Scientist: The target is an esterase from Burkholderiaceae. The site is a mostly helical patch beside a strand edge, and the binder is a nanobody.

Target: MVVRARKYYFARLIIDLRWAKMVGDGMQAERLVERNTLSQNLFSKESEFFRYEKHGSDTLFVWFGGINEPFFSSSFPSYSGFDCLYFRDSEFDWYANGVAGLVPDAESLIAALRDGLMPAYSHVCFAGQSSGGHAALYYGLACLADLCIVFAPQIRNQFDGQCKMVPHVPLKNLYNLYRDALETPKVLVNVSRSERDHSNEFEWNDLKQLDEFRNLDCVTLNIHPYDNHAVSVKLREEKLLYDLLVGYVGGYKALHKSRTQAAIATV

Starting nanobody: EVQLVESGGGLVQAGGSLRLSCVASGIDVENNPLAWYRQPPGNERDWVATIVNDKTFYADSVKGRFTVSRDNAKNTLYLQMNSLEPEDTATYYCWDFMNGIWGQGTLVTVSS

Structure prediction before any mutation:
Amino acid sequence: MVVRARKYYFARLIIDLRWAKMVGDGMQAERLVERNTLSQNLFSKESEFFRYEKHGSDTLFVWFGGINEPFFSSSFPSYSGFDCLYFRDSEFDWYANGVAGLVPDAESLIAALRDGLMPAYSHVCFAGQSSGGHAALYYGLACLADLCIVFAPQIRNQFDGQCKMVPHVPLKNLYNLYRDALETPKVLVNVSRSERDHSNEFEWNDLKQLDEFRNLDCVTLNIHPYDNHAVSVKLREEKLLYDLLVGYVGGYKALHKSRTQAAIATV
Amino acid sequence: EVQLVESGGGLVQAGGSLRLSCVASGIDVENNPLAWYRQPPGNERDWVATIVNDKTFYADSVKGRFTVSRDNAKNTLYLQMNSLEPEDTATYYCWDFMNGIWGQGTLVTVSS
């Protein structure tokens, strides 16, 4: 089921109201009150498919690992000083069914992040490469993250050479979701200049994936001087990736008030 | 409103030096990732250098010859270009990674 951001304002309210509707059974009211604590404890479990490292930061950095990726980085949390949450795609389904050992589906993952973990932070950034970039954009919109930093993301279904990694589940059309949204994260898209030197049986066309998406007001496109689909890997090899991530988060903070302060100022 | 204004371009002989400026408003050069790009005549824009998190990164073609710096008090990004070659002839732009904003550019012509 595709979740639109305008319906996400109302779906967030409806999710909260569904929990409130269950208040008539006293046990459900107690679960609603305890949900934030249980969600934070849930992410602290040892797992092959998620890892959460705290550094006492007001910033949460969430990396959605792509197909066959190990956890993003053991050194980035101490380098950045962010609290970091890393996911791996256990089902190779671009997180359509949540995260193994954590939650059973997308709506449960949205609830655990948006309603459980994220409220403890002033700033929340979702990030990922390729299929992880798709997930970061989808969940970033669904959870209303402050910032999405994505590397060569897939945006739409049925692009030749890119969709064969999810044979049974069509990709969400992120352009439609972001276009129709009433509120979005700020989105920083990072791609290589070309991919011609890294051919395989499938043609990657990361710029073509972005045709309409790059024109959305929330999207800034950064083209890097590489010719590889795995642009975050090239940036790490050049020792630029960590500084770009820290710099992107820092630049966002400088331009915007914290989520808490902005929410208070609006109400 | 974010604005970037480049200046300092001009005609210079091969082997010479030139310093470009990019004055920013609406953002702080201290806190935002910024870059220099250039567009040679008849070609696409090419990345030149990035300054982010107090570190600088350079394209191979300019390493050792170009230096990025900033003056936070003047909210200005600089590109010091030394040992200029005719291949450096281009319109030079500063770029704001956060907001997707280019300046209008400043032309550098390196004569042989």

How do they meet?

Colleague: CDR1 and CDR2 lie against the helical part, while CDR3 and framework residues reach the strand. All structures and outcomes here are computed, not measured, so real binding may differ. Numbering is sequential along each chain, with no antibody scheme.

Scientist: Take the binder mutations Ile27Val, Phe57Trp and Met98Gly. On the target, Ile27 grazes Leu255 and Phe57 rests on Leu240. Met98 packs against Leu188, Tyr248, Gly251 and Tyr252, its backbone hydrogen-bonding to Lys186 and Thr220.

Colleague: Computed binding goes down sharply, and no reliable pose emerges. Glycine removes a well-packed side chain and loosens the backbone, a plausible cause, though the mutations aren't separated.

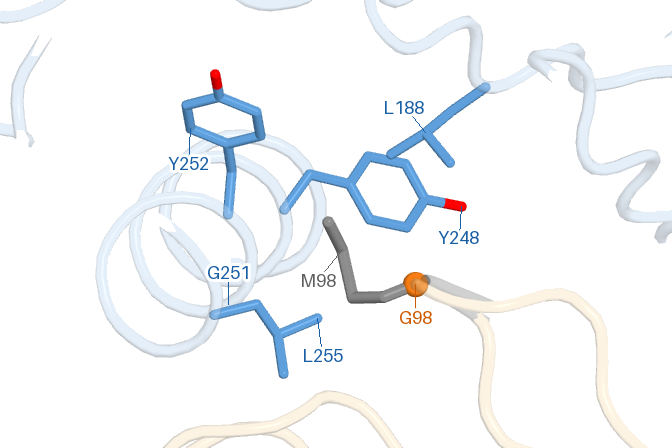
Met98Gly overlaid on the earlier pose, with the old side chain gray, the new residue orange, and target residues including Leu188, Tyr248 and Tyr252 blue. Only one of the repeated predictions is pictured each time, with dashes for its possible hydrogen bonds; only those that persist from model to model count as bonds in the text.

Scientist: What about Asn53Ile, Asp54Ser and Phe57His in CDR2? Asn53 hydrogen-bonds to target Asp243, Asp54 has no consistent partner, and Phe57 covers target Leu240.

Colleague: That candidate ranks lower. Ile53 touches target Gly247 instead, Ser54 stays free, and His57 keeps Leu240. Losing a polar partner for Asp243 may contribute, as may a less hydrophobic ring at 57.

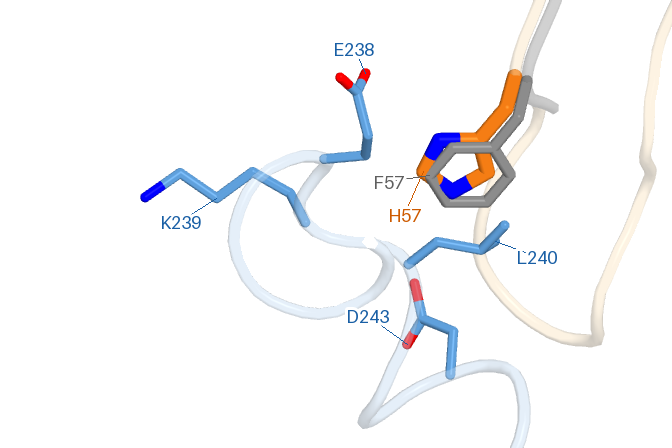
Phe57His beside target Glu238, Lys239, Leu240 and Asp243.

Scientist: And Asn53Ile with Asn32Glu? Asn32 only brushes target Gly251 and Leu255.

Colleague: The pair is predicted to be very harmful, leaving the nanobody's placement uncertain. Isoleucine again cannot hydrogen-bond to Asp243, and a charge may sit poorly beside nonpolar Leu255.

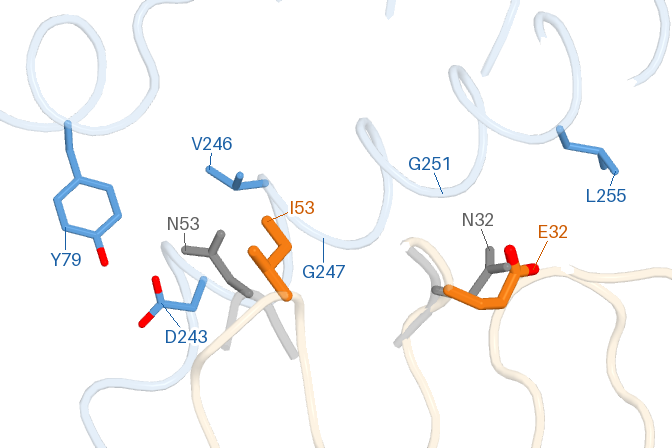
Asn53Ile and Asn32Glu with target Asp243, Gly247, Gly251 and Leu255.

Scientist: Suppose Phe57Met alone replaces the ring on target Leu240.

Colleague: It is predicted to be harmless, ranking about level, so the baseline stays. Met57 touches target Leu240 and Tyr226. Binder Pro33 picks up target Leu244, and binder Lys55 trades its hydrogen bond with target Tyr79 for one to the Lys239 backbone. A flexible hydrophobic chain can apparently stand in for the ring.

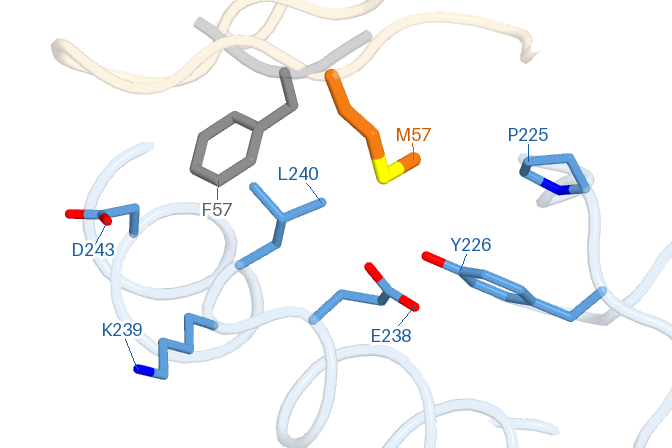
Phe57Met near target Tyr226, Lys239 and Leu240.

Scientist: How about Gly26Leu and Asn53Asp? Gly26 skims target Leu255, and Asn53 has that bond to Asp243.

Colleague: They rank far lower, with no dependable pose. Aspartate would face another negative charge, so repulsion is a reasonable guess, but losing glycine could also distort CDR1.

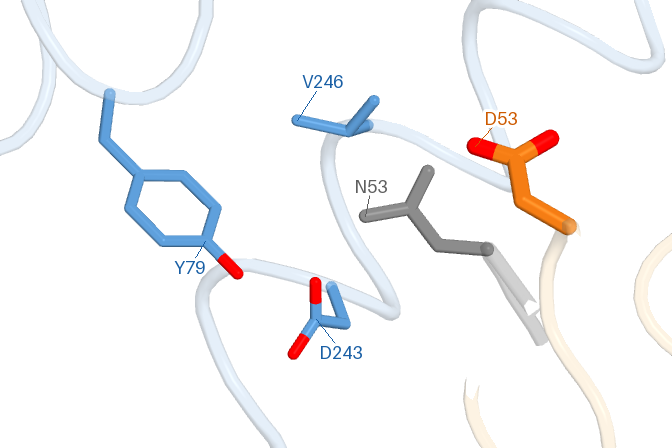
Asn53Asp with target Tyr79, Asp243 and Val246.

Scientist: What if Asn53Ala simply removes the amide that meets Asp243?

Colleague: That is predicted to impair binding. Ala53 makes no lasting contact, although binder Pro33 gains target Leu244. This single mutation suggests that asparagine contributes here, through its polar contact or by shaping the loop.

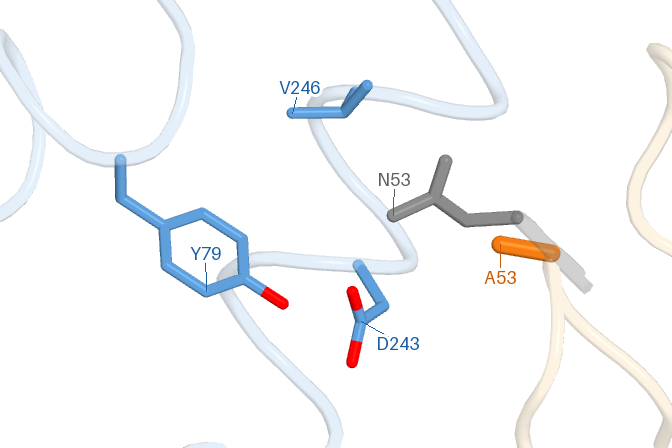
Asn53Ala with target Tyr79, Asp243 and Val246.

Scientist: Consider Phe57Leu with Phe97His. Phe57 sits on target Leu240, and Phe97 in CDR3 lies against target Asn222 and Tyr248.

Colleague: Computed binding goes down. Both replacements keep those partners, and His97 adds hydrogen bonds to Asn222. Pro33 and Lys55 shift contacts as with Phe57Met, while binder Asn31 loses its backbone bond to target Gly251. The new polar bonds may not repay that loss and the reduced hydrophobic surface.

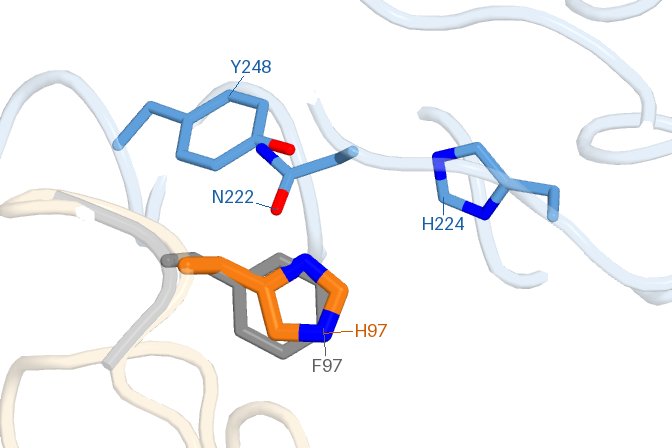
Phe97His beside target Asn222, His224 and Tyr248.

Scientist: What happens with Lys55Gly and Asn99Gln? Lys55 forms a salt bridge with target Asp243 and a hydrogen bond with Tyr79. Asn99 lightly touches target Lys186, Thr220 and Leu255.

Colleague: The candidate ranks far lower and has no convincing pose. Removing the charge pair while making CDR2 more flexible seems the likelier cause, though Gln99 may share the blame.

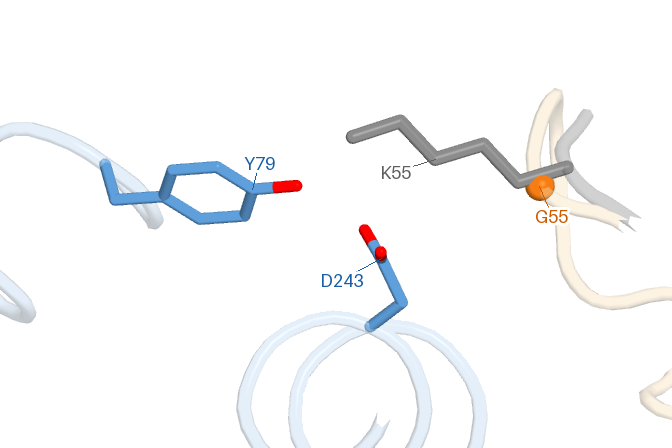
Lys55Gly overlaid on the earlier pose, with target Tyr79 and Asp243.

Scientist: And Asn32Phe, Lys55Tyr and Phe97Gln? These alter the light contact with target Gly251 and Leu255, the Asp243 salt bridge, and the packing against Asn222 and Tyr248.

Colleague: Together they are predicted to impair binding severely. The pose is too uncertain to read, but giving up both a positive charge and the ring at 97 could weaken separate parts of the interface.

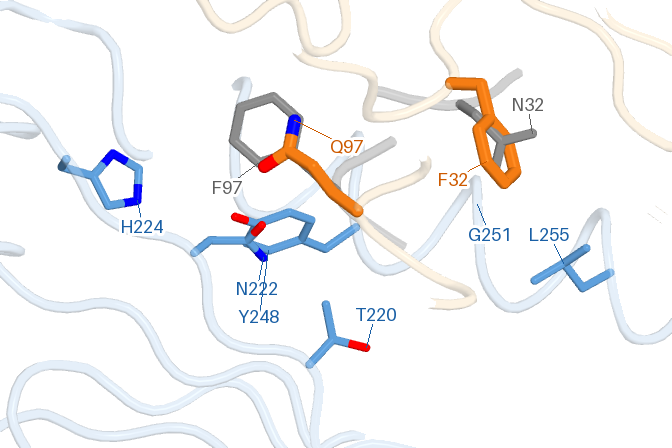
Phe97Gln and Asn32Phe with target Asn222, Tyr248, Gly251 and Leu255.

Scientist: Binder Trp95 hydrogen-bonds to target Asn222. What does Trp95Thr do alone?

Colleague: Computed binding goes down steeply, and no clear pose remains. Threonine can hydrogen-bond but is probably too short to replace the indole, whose bulk may also support CDR3.

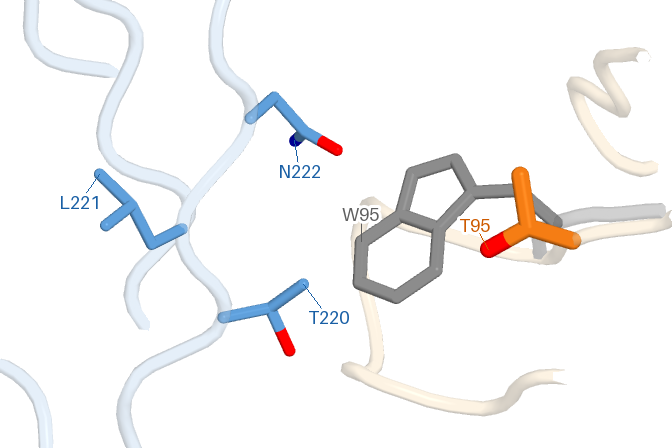
Trp95Thr overlaid on the earlier pose, with target Thr220, Leu221 and Asn222.

Scientist: Take Asn31Leu, Lys55Tyr and Phe57Val. Asn31 bonds backbone to backbone with target Gly251 and rests on Ala254. Lys55 holds target Tyr79 and Asp243, and Phe57 covers Leu240.

Colleague: This combination is predicted to be very harmful. Leu31 only grazes the helix, without the backbone bond. Tyr55 bonds to the target's Glu238 backbone and packs along Glu238 to Leu240, Val57 keeps Leu240, and Pro33 gains Leu244. Those contacts apparently cannot replace the lost salt bridge and hydrogen bonds.

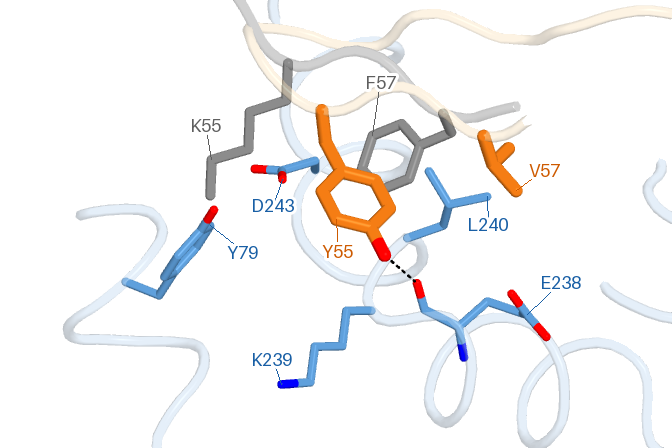
Lys55Tyr and Phe57Val with target Tyr79, Glu238, Leu240 and Asp243.

Scientist: What about Asn32His, where asparagine just reaches target Gly251 and Leu255?

Colleague: It ranks higher and becomes the baseline. His32 packs against Leu255, and binder Phe97 gains target Leu244. The ring probably fills space that asparagine leaves open. Glutamate and phenylalanine here came with other mutations, so they offer no clean comparison.

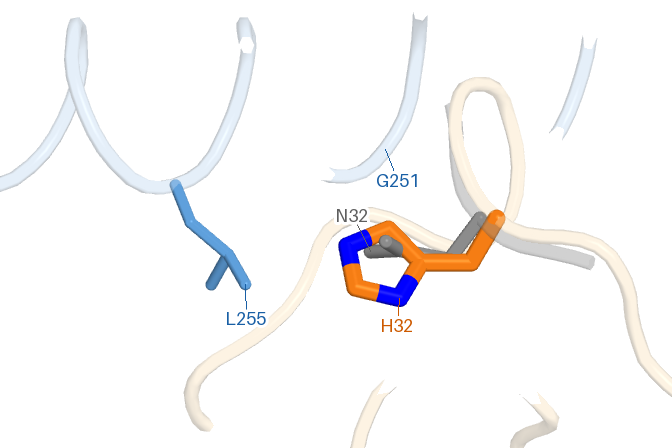
Asn32His beside target Gly251 and Leu255.

Scientist: Keeping His32, add Met98Ile and Asn99Ser. Met98 contacts target Leu188, Tyr248, Gly251 and Tyr252, while Asn99 brushes Thr220 and Leu255.

Colleague: The pair is predicted to improve binding, and both carry forward. Ile98 retains the backbone bonds to target Lys186 and Thr220 but packs only against Tyr248 and Gly251. Ser99 grazes Lys186 and Thr220. Binder His32 gains packing against Gly251, and Trp95 against Thr220. Branched isoleucine might steady the loop, though neither mutation can be credited alone.

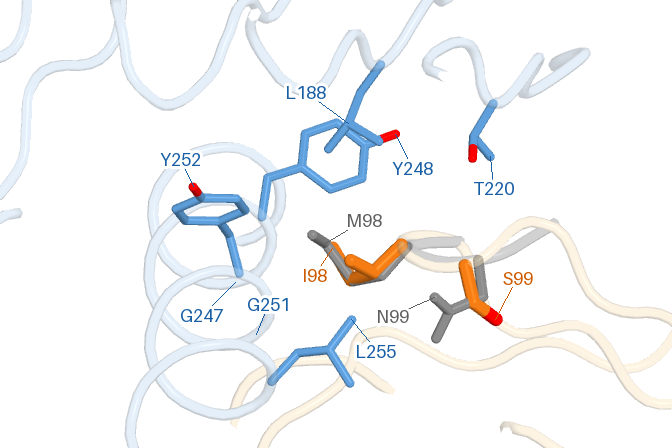
Met98Ile and Asn99Ser with target Leu188, Thr220, Tyr248 and Gly251.

Scientist: Then Ile98Phe, at that same contact with Tyr248 and Gly251?

Colleague: It ranks far below the baseline, without a trustworthy pose. A rigid ring is probably too bulky for a space that accepts methionine or isoleucine.

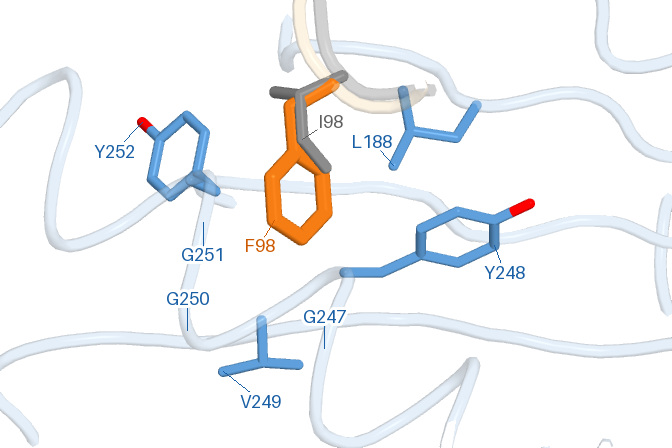
Ile98Phe overlaid on the earlier pose, with target Leu188, Tyr248, Gly251 and Tyr252.

Scientist: How do Asn31Asp, Trp95Tyr and Gly100Asn fare? Asn31 meets target Gly251 and Ala254, Trp95 bonds to Asn222 and leans on Thr220, and Gly100 skims Thr220.

Colleague: Computed binding goes down a long way, and the placement is unresolved. Given the threonine result, losing Trp95 is the main suspect, though replacing glycine may also strain CDR3.

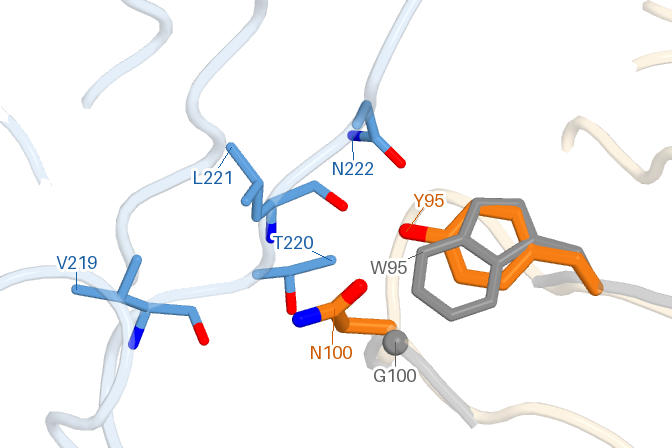
Trp95Tyr and Gly100Asn overlaid on the earlier pose, with target Thr220, Leu221 and Asn222.

Scientist: And Asn31Asp with Phe57Trp and Ser99Leu? Asn31 has those same partners, Phe57 now rests on target Lys239 and Leu240, and Ser99 grazes target Lys186 and Thr220.

Colleague: The set is predicted to be helpful and becomes the baseline. Asp31 keeps asparagine's contacts, and Leu99 only brushes target Thr220 and Leu255. Trp57 spans target Lys239, Leu240 and Asp243 and hydrogen-bonds to the Glu238 backbone. In the binder, Pro33 gains Leu244, His32 loses Gly251, and Asn53 loses its hydrogen bonds to Asp243. The larger indole may explain the gain, but it isn't isolated. Both Trp57 and Asp31 also appear in much lower-ranked candidates, so a poor combination doesn't condemn each member.

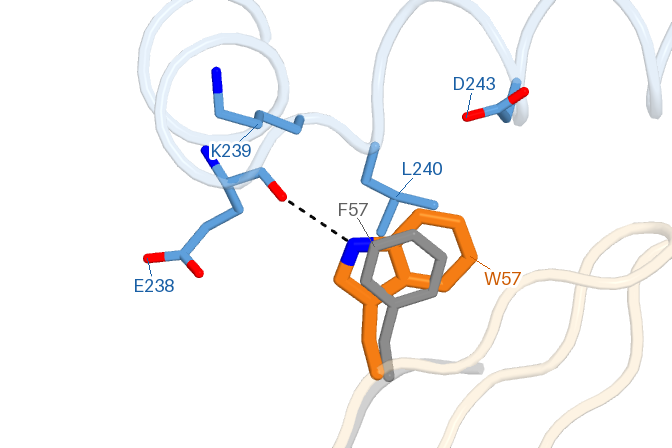
Phe57Trp with target Glu238, Lys239, Leu240 and Asp243.

Scientist: Which design is best overall?

Colleague: That one, which ranks far higher than the start and has a confidently predicted interface. It carries Asn31Asp, Asn32His, Phe57Trp, Met98Ile and Asn99Leu.

Final nanobody: EVQLVESGGGLVQAGGSLRLSCVASGIDVEDHPLAWYRQPPGNERDWVATIVNDKTWYADSVKGRFTVSRDNAKNTLYLQMNSLEPEDTATYYCWDFILGIWGQGTLVTVSS

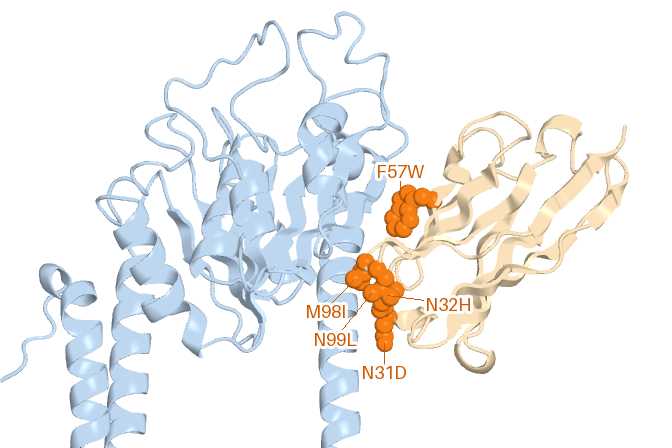
The final complex, with the target pale blue, the binder pale orange, and side chains that differ from the start as orange spheres.

Scientist: So what does this target want from a binder?

Colleague: Along the target's strand, the predictions favor Trp95 bonding to Asn222 and a hydrophobic ring at 97 against Asn222 and Tyr248. Position 98 suits an aliphatic side chain against Tyr248 and Gly251, with its backbone bonded to Lys186 and Thr220. Framework Tyr37 and Trp47 meet target Ile223 and Pro225, though no mutation tests them.

On the helical side, they favor positive Lys55 opposite target Asp243, a large hydrophobic residue such as tryptophan at 57 over Leu240, and histidine at 32 against Leu255. Binder Pro33 and the backbone of 31 lie close against the helix. Asparagine is the safest choice at 53, although its hydrogen bond is absent from the best design.

The predictions disfavor shrinking Trp95, alanine at 53 and phenylalanine at 98. Less directly, from combined mutations, they argue against replacing Lys55, an acid at 53, a polar residue at 97 and glycine at 98.